The surface this antibody Fv covers takes in one face of a helix, parts of nearby strands and several loops of a Holliday junction resolvase from Nitrososphaerota. It mixes charged and polar side chains with exposed hydrophobic ones. The structures here are models, and every effect on binding is a prediction drawn from them, not a measurement.

Target sequence: MSYKRGRRLEYEVRDLFASRGWLVVRAAGSKPVDLVCIKGGQAVLVECKYNDRPSHEELEKLSEVSRVSGAKVLLAVRPKYGRLRILDPWTREEYALL

Starting design: VH: EVQLVQSGPELKKPGASVKVSCKASGYTSKHDYINWVRQAPGQGLEWMGWILIYNLAITYADDFKGRFVFSLDTSVSTAYLQISSLKAEDTAVYYCERHYKTSNWGQGTLVTVSS VL: DIQVTQSPSSLSASVGDRVTITCITSTDVMNYLNWYQQKPGKVPKLLISGASSLQPGVPSRFSGSGSGTDFTLTISSLQPEDVATYYCLQDWQAPWTFGQGTKVEIK

Predicted starting complex, target first:
């Protein structure tokens, strides 16, 4: 169940970013993250989570990815019975996608 | 494993400033949140905000935007809380807390503001 | 901001009683809900993290349960050393929010 919903979430997030003019690449094997979004010379890296929270290990990985890439790292979360939210991985404040 | 030692109690007059220190020793993690928590006499715990060690980003709770300033000196593993223009309602115990896989608290610093 | 409502604000029970304390959050906190114990004059001590994970050295009479927005701390058999104020904390989203506290006393 969660694998198919996780896959569907990646497509939903891809479509959201694409609708806002971003070029979106789904990373093979989710490395370094699920999605790489590029617009105007900037990159945004997105990790998707369906009805689950990032583990400490995952957040540590995202912090390293952020440090090495210099790119913005985001967490896309969909609860089982809620809307998609695009969040800062560490504060969980909502990111305004413009 | 990590120990947090805070500076001693402070007695201040309204309008003064105070700087509370919180020195970490032992094992620490670059993924820790360094929180500041206030507890007024006889009251509950109130989150004031944090420093994320990973990127040094600072977040203040709304009631603490302005007169309250957090900082971190990584060379001596010490976090600071500075409160300016002290008011009587600032009388409280101020805790630092390092938060990640565990929750480690300083012993607290009583700041008393009276005329 | 996520509101946290903790109840009751105080309770009095006999040694050996089962005690329950509840926290309700205004939105799903993805089980980022912690329970702290603060004895008089002491610093807060983490008992339970992630809604249900008992911290090392914490007596097994303490347990946490719940998910989503509804969370419970249970003391299965109250002991004299459990006299304290208990707080829940949501640490999912800044600003982090403590419950108002529950003062537990022995009859």
């Amino acid at each position: 169940m969660s694998y198919k919903r996780g896959r569907r979430l990646e497509y939903e997030v891809r479509d959201l970013f694409a609708s806002r003019g971003w070029l979106v690449v789904r990373a093979a094997g989710s490395k370094p993250v699920d999605l790489v979004c590029i617009k105007g010379g900037q990159a945004v890296l997105v990790e998707c989570k369906y009805n689950d929270r990032p583990s400490h290990e995952e957040l540590e990985k995202l912090s390293e990815v952020s440090r090495v890439s210099g790119a913005k790292v985001l967490l896309a979360v969909r609860p089982k019975y809620g809307r998609l939210r695009i969040l800062d991985p560490w504060t969980r404040e909502e990111y305004a996608l413009l | 494993e990590v120990q947090l030692v805070q500076s001693g109690p402070e007695l201040k007059k309204p309008g003064a400033s105070v700087k509370v220190s919180c020195k970490a020793s032992g094992y620490t993690s670059k993924h820790d949140y360094i929180n500041w928590v206030r507890q007024a006499p006889g009251q509950g715990l109130e989150w004031m905000g944090w420093i994320l060690i990973y990127n040094l980003a600072i977040t203040y709770a709304d009631d603490f935007k302005g007169r309250f300033v957090f900082s971190l000196d990584t060379s001596v593993s010490t976090a600071y809380l500075q409160i300016s223009s002290l008011k009587a309602e600032d009388t409280a115990v101020y805790y630092c807390e390092r938060h990640y896989k565990t929750s480690n608290w300083g012993q607290g610093t009583l700041v008393t503001v009276s005329s | 901001d996520i509101q946290v409502t903790q109840s009751p604000s105080s309770l009095s029970a006999s040694v050996g009683d089962r005690v329950t304390i509840t926290c309700i959050t205004s939105t799903d906190v993805m089980n980022y809900l912690n329970w702290y114990q603060q004895k008089p004059g002491k610093v807060p001590k983490l008992l339970i993290s992630g809604a249900s994970s008992l911290q090392p050295g914490v007596p097994s009479r303490f347990s946490g349960s719940g998910s989503g927005t509804d969370f419970t701390l249970t003391i299965s058999s109250l002991q004299p050393e459990d006299v304290a104020t208990y707080y829940c904390l949501q640490d999912w989203q800044a600003p982090w929010t403590f419950g108002q506290g529950t003062k537990v006393e022995i009859k």

Numbering is sequential along each chain and follows no antibody scheme. Binder residues are marked VH or VL, and all others belong to the target. At the start, VH lies over His56, Glu60, Ser63, Trp90 and Thr91, while VL covers Asn51 to Pro54, Leu87 and Arg92. Each trial modifies the baseline, the best design so far, and is compared with it.

Trial 1 is VL Met30Tyr + Tyr32Asn + Gly50Ala. In CDR-L1, Met30 rests against target Asn51 and Asp52, while Tyr32 lies against Arg53 and Arg92 and hydrogen-bonds to Arg92 and the Pro54 backbone. VL Gly50, in CDR-L2, grazes Arg53. The variant ranks far lower, and modeling finds no reliable placement for it. Losing a ring that supports two arginines may matter, but the substitutions cannot be separated.

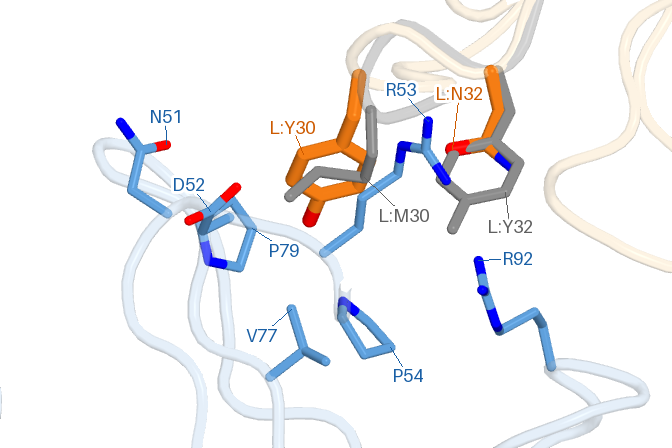
VL Tyr32Asn and Met30Tyr near target Asn51, Asp52, Arg53 and Arg92, with old side chains gray, new ones orange and target residues blue. Throughout, dashed lines are the polar contacts of just the one model drawn; the text goes by what most predictions agree on, which may be fewer bonds.

Trial 2 is VH Tyr54Phe, in CDR-H2. The tyrosine contacts target Ser63 and Trp90 and hydrogen-bonds to the Ser63 backbone. Predicted binding is improved, and Phe54 enters the baseline. The ring keeps both contacts without the hydrogen bond, so the hydroxyl may not have repaid the cost of shedding its water.

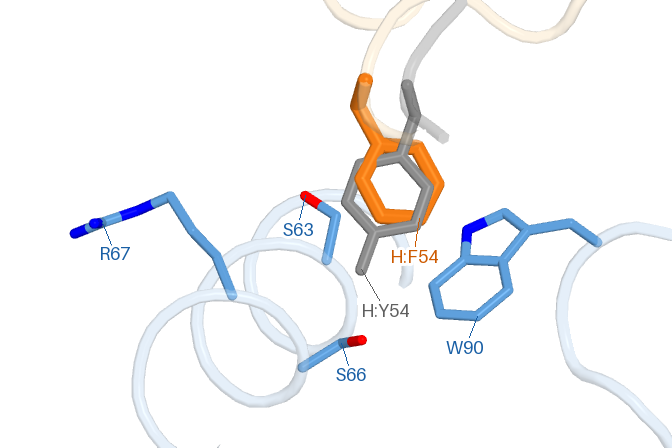
VH Tyr54Phe beside target Ser63, Ser66, Arg67 and Trp90.

Trial 3, VL Met30Ile, replaces a methionine now lying against target Asp52 and Arg53. This design is superior by the score and is carried forward. The isoleucine meets Asn51, Asp52 and Pro79, and a stiffer, branched hydrophobe plausibly suits the proline ring. The loop also adjusts: VL Asp28 reaches Pro79 and VL Asn31 bonds to Arg53, while VL Tyr32 gives up its hydrogen bonds.

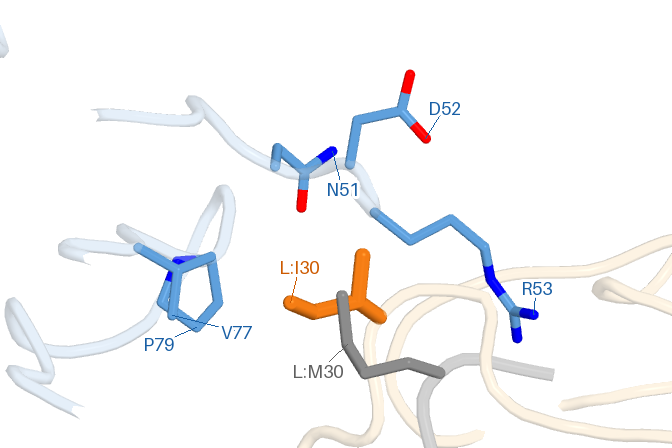
VL Met30Ile among target Asn51, Asp52, Arg53 and Pro79.

Trial 4 pairs VH Tyr33Arg + VL Leu33Ser. The CDR-H1 tyrosine hydrogen-bonds to the backbone of target Trp90, and the leucine only brushes Arg53. Predicted binding is greatly reduced. The arginine keeps that bond and leans on Trp90, and the serine stays marginal, but CDR-H3 loses its hydrogen bonds to His56 and its salt bridge to Glu60. The damage may be indirect, since VL position 33 usually helps anchor its loop in the domain core.

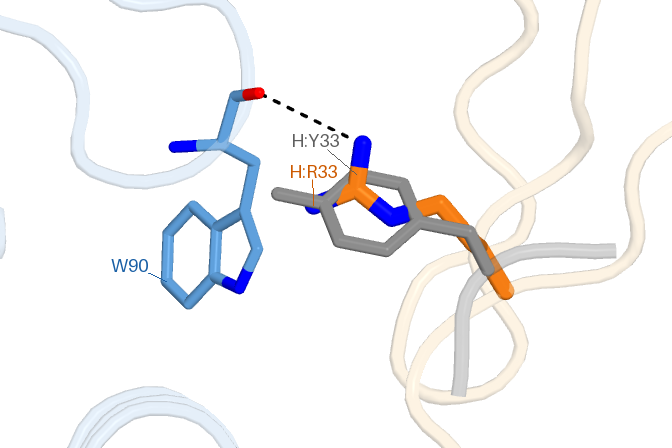
VH Tyr33Arg at target Trp90, with the earlier binder overlaid on the new pose.

Trial 5 combines VH Thr59Gly + VL Asp28Ser + VL Gln93Asn. The threonine skims target Glu93, the aspartate rests on Pro79, and the CDR-L3 glutamine hydrogen-bonds to Arg85 and the Arg92 backbone. The result is much inferior by the score. The shorter asparagine keeps the backbone bond but misses Arg85, the glycine has no lasting contact, and both VL Ser28 and Ile30 draw away from Pro79. Several small losses probably add up.

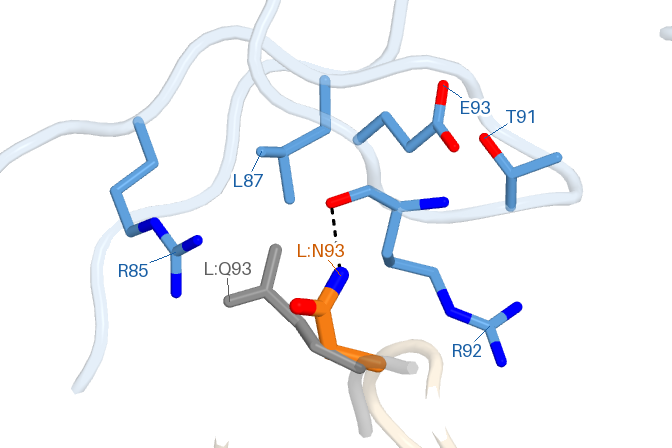
VL Gln93Asn near target Arg85, Leu87 and Arg92.

Trial 6 is VH Lys101Val, in CDR-H3, where the lysine lies against target His56 and forms a salt bridge with Glu60. It ranks lower. Valine hardly reaches His56 and cannot pair with the glutamate, and VL Asn31 loses its hydrogen bonds to Arg53. In these surroundings, valine seems to offer too little contact to replace what is lost.

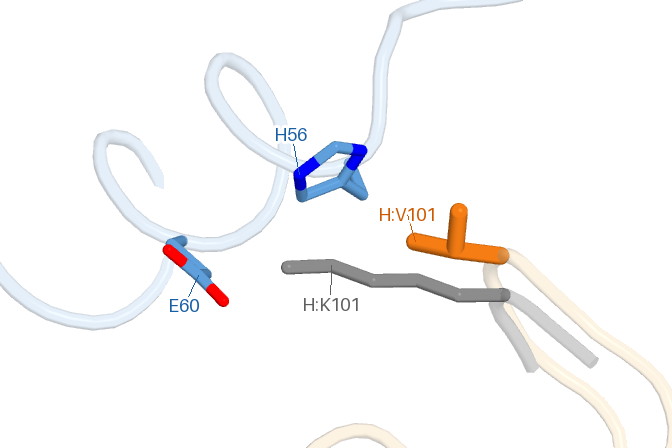
VH Lys101Val beside target His56 and Glu60.

Trial 7, VH Lys101Tyr + VL Ile30Asp, changes the same lysine along with the isoleucine that covers target Asn51, Asp52 and Pro79. Predicted binding is sharply reduced, and the docking is too uncertain to read contacts from. An aspartate beside Asp52 could be repelled, or the tyrosine could crowd the helix.

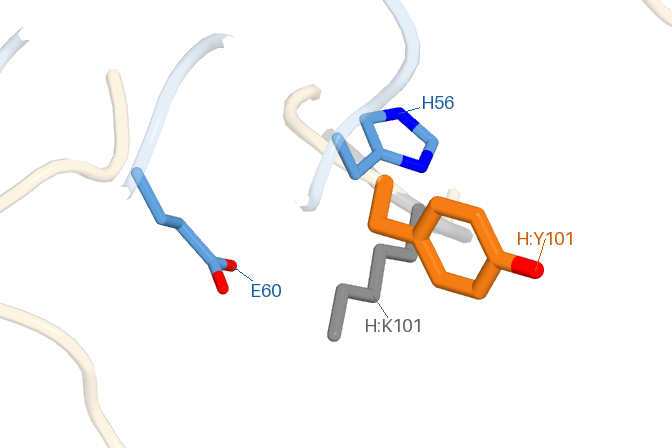
VH Lys101Tyr near target His56 and Glu60, with the variant overlaid on the earlier pose.

Trial 8 is VH Tyr100Gln + VL Ile30Gln + VL Tyr32Gly. VH Tyr100 lies on target His56 and hydrogen-bonds to it and to Glu60. VL Ile30 covers Asn51, Asp52 and Pro79, and VL Tyr32 supports Arg53 and Arg92. The variant ranks far below the baseline, with no trustworthy model of the complex. Stripping so much nonpolar and aromatic surface from both chains is a likely cause.

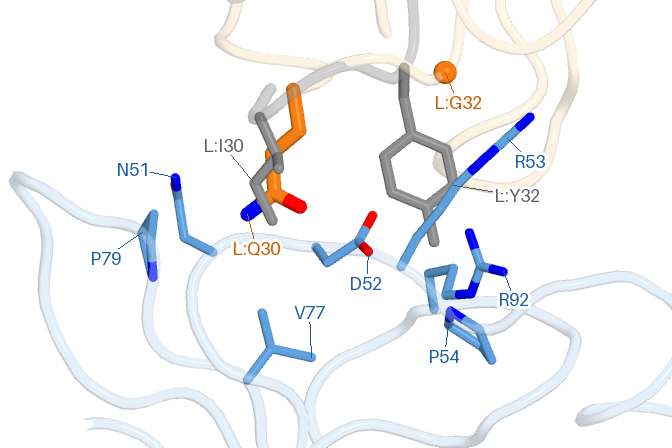
VL Ile30Gln and Tyr32Gly near target Asp52, Arg53, Pro79 and Arg92.

Trial 9 makes VH Tyr100Gly alone, removing the side chain that engages target His56 and Glu60. Predicted binding is essentially unchanged, and the baseline stays. Glycine keeps no regular contact, and the VH Lys101 salt bridge disappears too. The contacts do not explain this tolerance, but it suggests that the VL substitutions mattered more in trial 8.

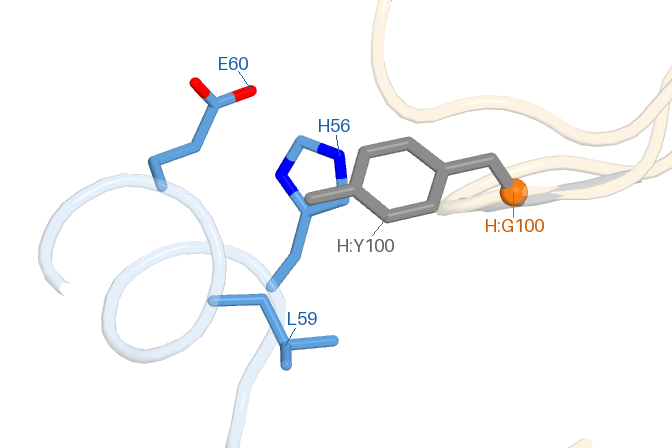
VH Tyr100Gly beside target His56, Leu59 and Glu60.

Trial 10, VL Gly50Asp, puts an acid where the glycine just grazes target Arg53. It is inferior by the score. The aspartate does contact Arg53 and form a salt bridge, but VL Asn31 loses its backbone bond to that arginine and VL Asp28 leaves Pro79. A side chain here may displace CDR-L1 at a cost greater than the charge pair is worth.

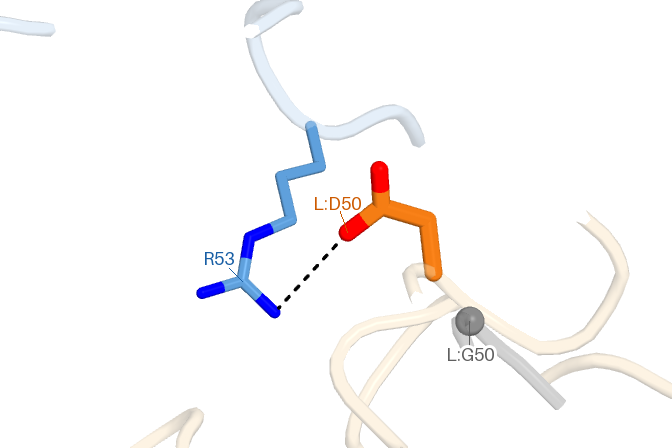
VL Gly50Asp next to target Arg53.

Trial 11 brings together VH Tyr33Phe + VH Lys101Val + VL Ser49Ile. The tyrosine bonds to the backbone of target Trp90, the lysine engages His56 and Glu60, and the framework serine has no consistent partner. The combination ranks higher, and all three substitutions join the baseline.

Valine now sits against both His56 and Glu60, the isoleucine reaches Arg53, and the phenylalanine touches Trp90 only lightly. VH His31 leaves Glu60 and gains contacts with Ser66 and Trp90. Since valine alone ranked lower, its companions probably either outweigh it or shift the fit so that it sits better.

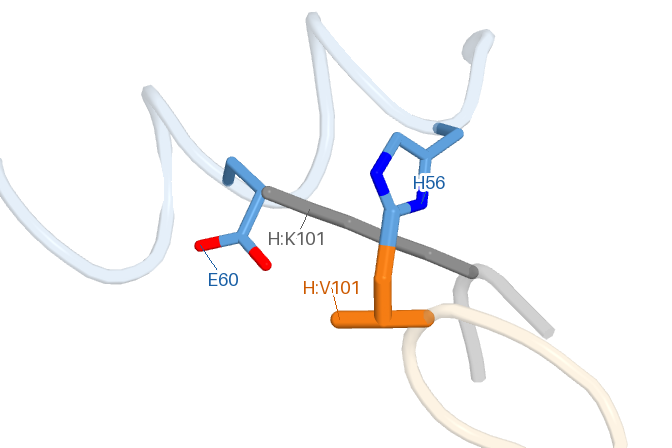
VH Lys101Val at target His56 and Glu60, with the earlier binder overlaid on the new pose.

Trial 12 is VH His31Arg + VL Asp28Asn + VL Tyr32Ser. The CDR-H1 histidine contacts target Ser63 and Trp90 and hydrogen-bonds to Ser63 and Ser66. The aspartate skims Pro79, and the tyrosine supports Arg53 and Arg92. Predicted binding is strongly reduced. VH Arg31 keeps all but the Ser63 bond and VL Asn28 changes little, whereas VL Ser32 scarcely reaches either arginine. VL Asn31 and Asn34 also lose bonds to Arg53. The missing ring is the leading suspect, though it is not tested alone.

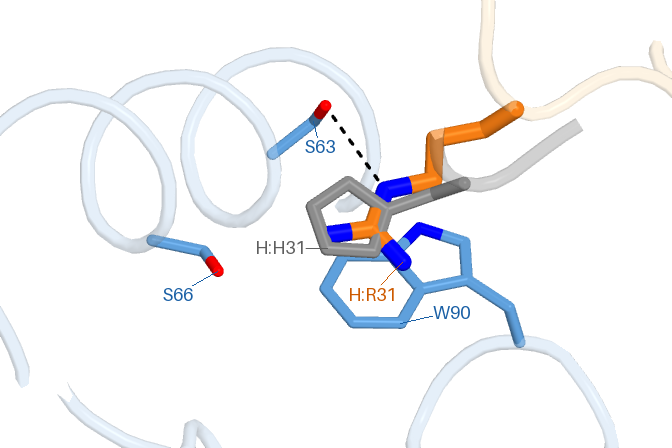
VH His31Arg near target Ser63, Ser66 and Trp90.

Trial 13, VH His31Tyr, changes only the histidine that bonds to target Ser63 and Ser66. The design ranks lower. Tyrosine rests against Ser66 and Trp90 but bonds to neither serine, which suggests that the compact imidazole places its polar atoms better.

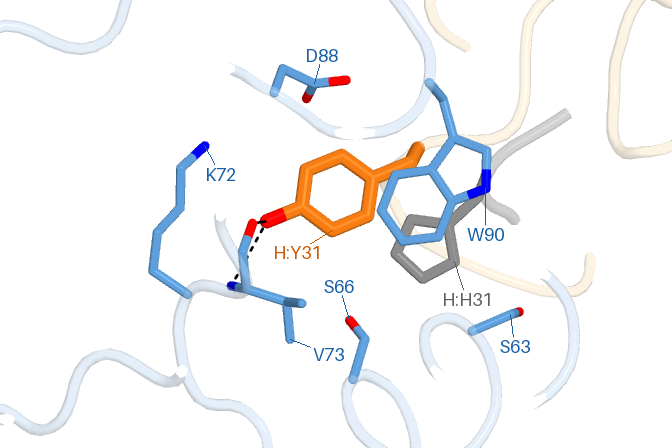
VH His31Tyr among target Ser63, Ser66, Asp88 and Trp90.

Trial 14 is VH Leu52Val + VL Asn31Asp + VL Ile49Glu. The leucine contacts target Thr91, the asparagine bonds to Asp52 and the Arg53 backbone, and the isoleucine lies against Arg53. The score is about level, so none is kept. VL Asp31 forms a salt bridge with Arg53, VL Glu49 bonds to His56, and VL Asp28 gains backbone bonds to Lys80 and Tyr81. These gains seem to be offset by the lost Asp52 bond and weaker VH contacts with Thr91, His56 and Ser66.

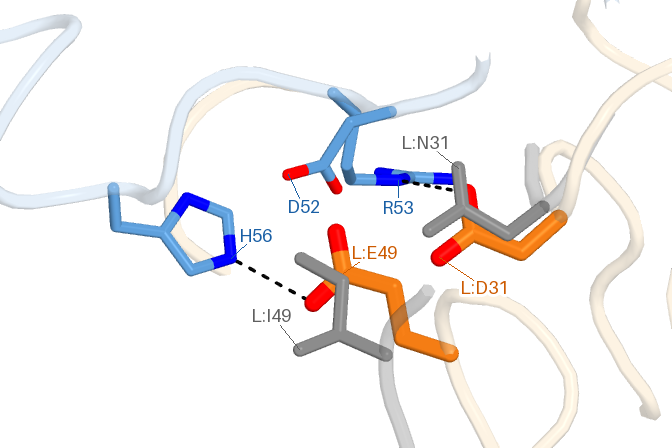
VL Asn31Asp and Ile49Glu near target Asp52, Arg53 and His56.

Trial 15 is VH Leu56Gly + Tyr100Gly. The CDR-H2 leucine has no persistent target contact, while the tyrosine now lies against target Glu60 and Trp90 and bonds to Ser63. Predicted binding is improved, and both glycines are adopted. Neither holds a contact, but VL Tyr32 gains contact and a hydrogen bond with Asp52, and VH His31 settles against Ser66 while losing its Ser63 bond. Less bulk may let the Fv seat better. Tyr100Gly was neutral on an earlier baseline, so the credit cannot be assigned.

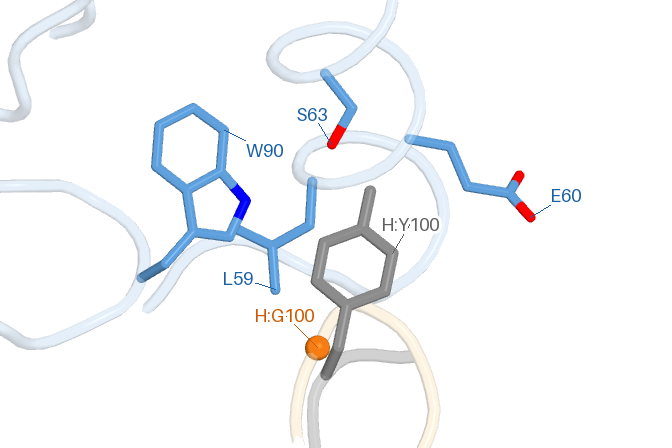
VH Tyr100Gly near target Leu59, Glu60, Ser63 and Trp90.

Trial 16 is VL Asn31Ala + Ile49Pro + Asp91Gly. The asparagine bonds to target Asp52 and the Arg53 backbone, the isoleucine brushes Arg53, and the CDR-L3 aspartate forms salt bridges with Arg53 and Arg92. The variant is inferior by the score. Alanine still touches Arg53, and the proline and glycine make backbone bonds to Arg53 and Arg92 respectively. The salt bridges and the VL Asn31, Tyr32 and Asn34 hydrogen bonds are gone, however, probably leaving the arginines poorly compensated.

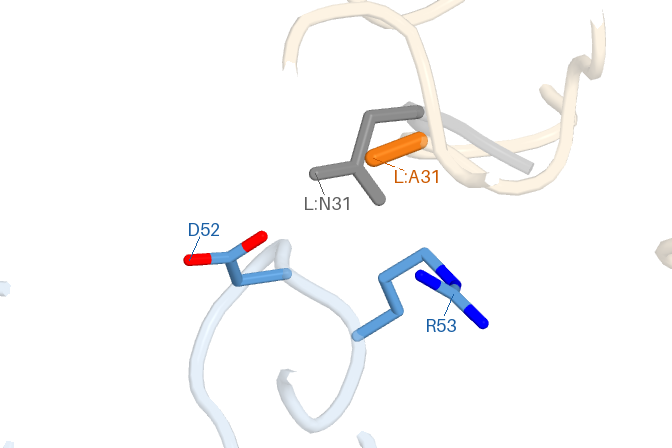
VL Asn31Ala beside target Asp52 and Arg53.

Trial 17 is VL Asn31Lys + Tyr32Arg + Gly50His. The asparagine and tyrosine both engage target Asp52 and Arg53, the tyrosine also meets Arg92, and the glycine lies at the edge of Arg53. It ranks far lower, and no dependable binding arrangement emerges. Positive charges facing two arginines are likely to be repelled, and the tyrosine ring is lost as well.

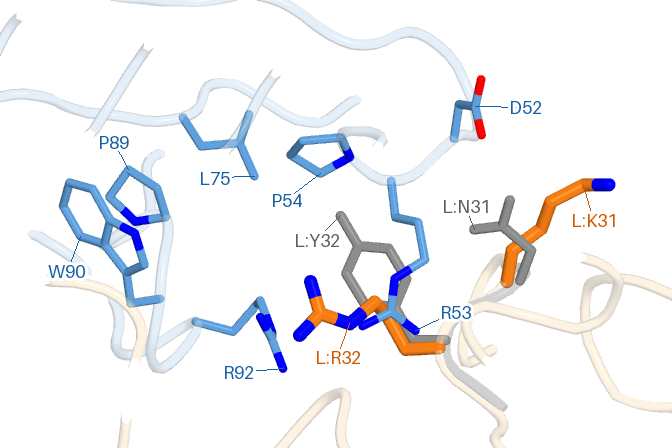
VL Tyr32Arg and Asn31Lys near target Asp52, Arg53 and Arg92, with the variant overlaid on the earlier pose.

The best design overall comes from trial 15. It carries VH Tyr33Phe + Tyr54Phe + Leu56Gly + Lys101Val + Tyr100Gly and VL Met30Ile + Ser49Ile. It ranks far higher than the start, and its interface is modeled with confidence.

Final design: VH: EVQLVQSGPELKKPGASVKVSCKASGYTSKHDFINWVRQAPGQGLEWMGWILIFNGAITYADDFKGRFVFSLDTSVSTAYLQISSLKAEDTAVYYCERHGVTSNWGQGTLVTVSS VL: DIQVTQSPSSLSASVGDRVTITCITSTDVINYLNWYQQKPGKVPKLLIIGASSLQPGVPSRFSGSGSGTDFTLTISSLQPEDVATYYCLQDWQAPWTFGQGTKVEIK

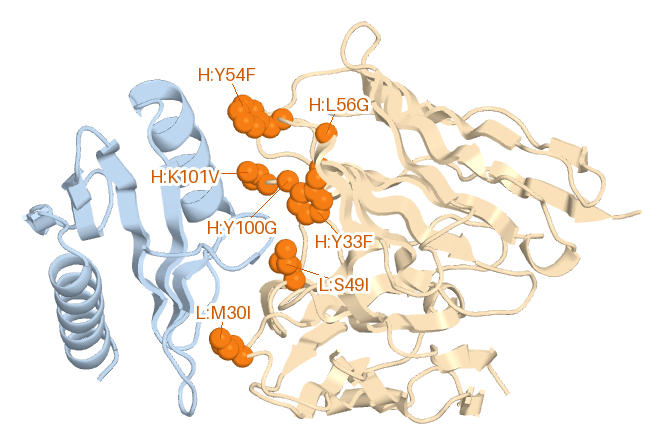
The whole final complex, with the target pale blue, the binder pale orange and side chains that differ from the start as orange spheres.

The predictions favor a binder that surrounds target Arg53 and Arg92 with aromatic, acidic and neutral polar groups. VL Tyr32 supplies the ring, and every variant lacking it ranks far lower, although each has other substitutions too. VL Asp91 supplies the charge, and VL Asn31 and Asn34 add hydrogen bonds. Alongside them, a branched hydrophobe at VL 30 suits Pro79, and VL Trp92 spans Val77, Arg85, Leu87 and Arg92.

Over target Trp90 and Thr91, the models favor aromatic rings, with VH Phe33 and Trp50 making contact and phenylalanine preferred to tyrosine at VH 54. Histidine suits VH 31, beside Ser63 and Ser66. Valine at VH 101 covers His56, Leu59 and Glu60, but is favored only in combination with other changes, and VH 100 needs no side chain.

The predictions argue against positive charge facing the arginines, polar replacements at VL 30 and side chains at VL 50, though only aspartate at VL 50 is tested alone. An added salt bridge or hydrogen bond is not expected to help if it costs the contacts around it.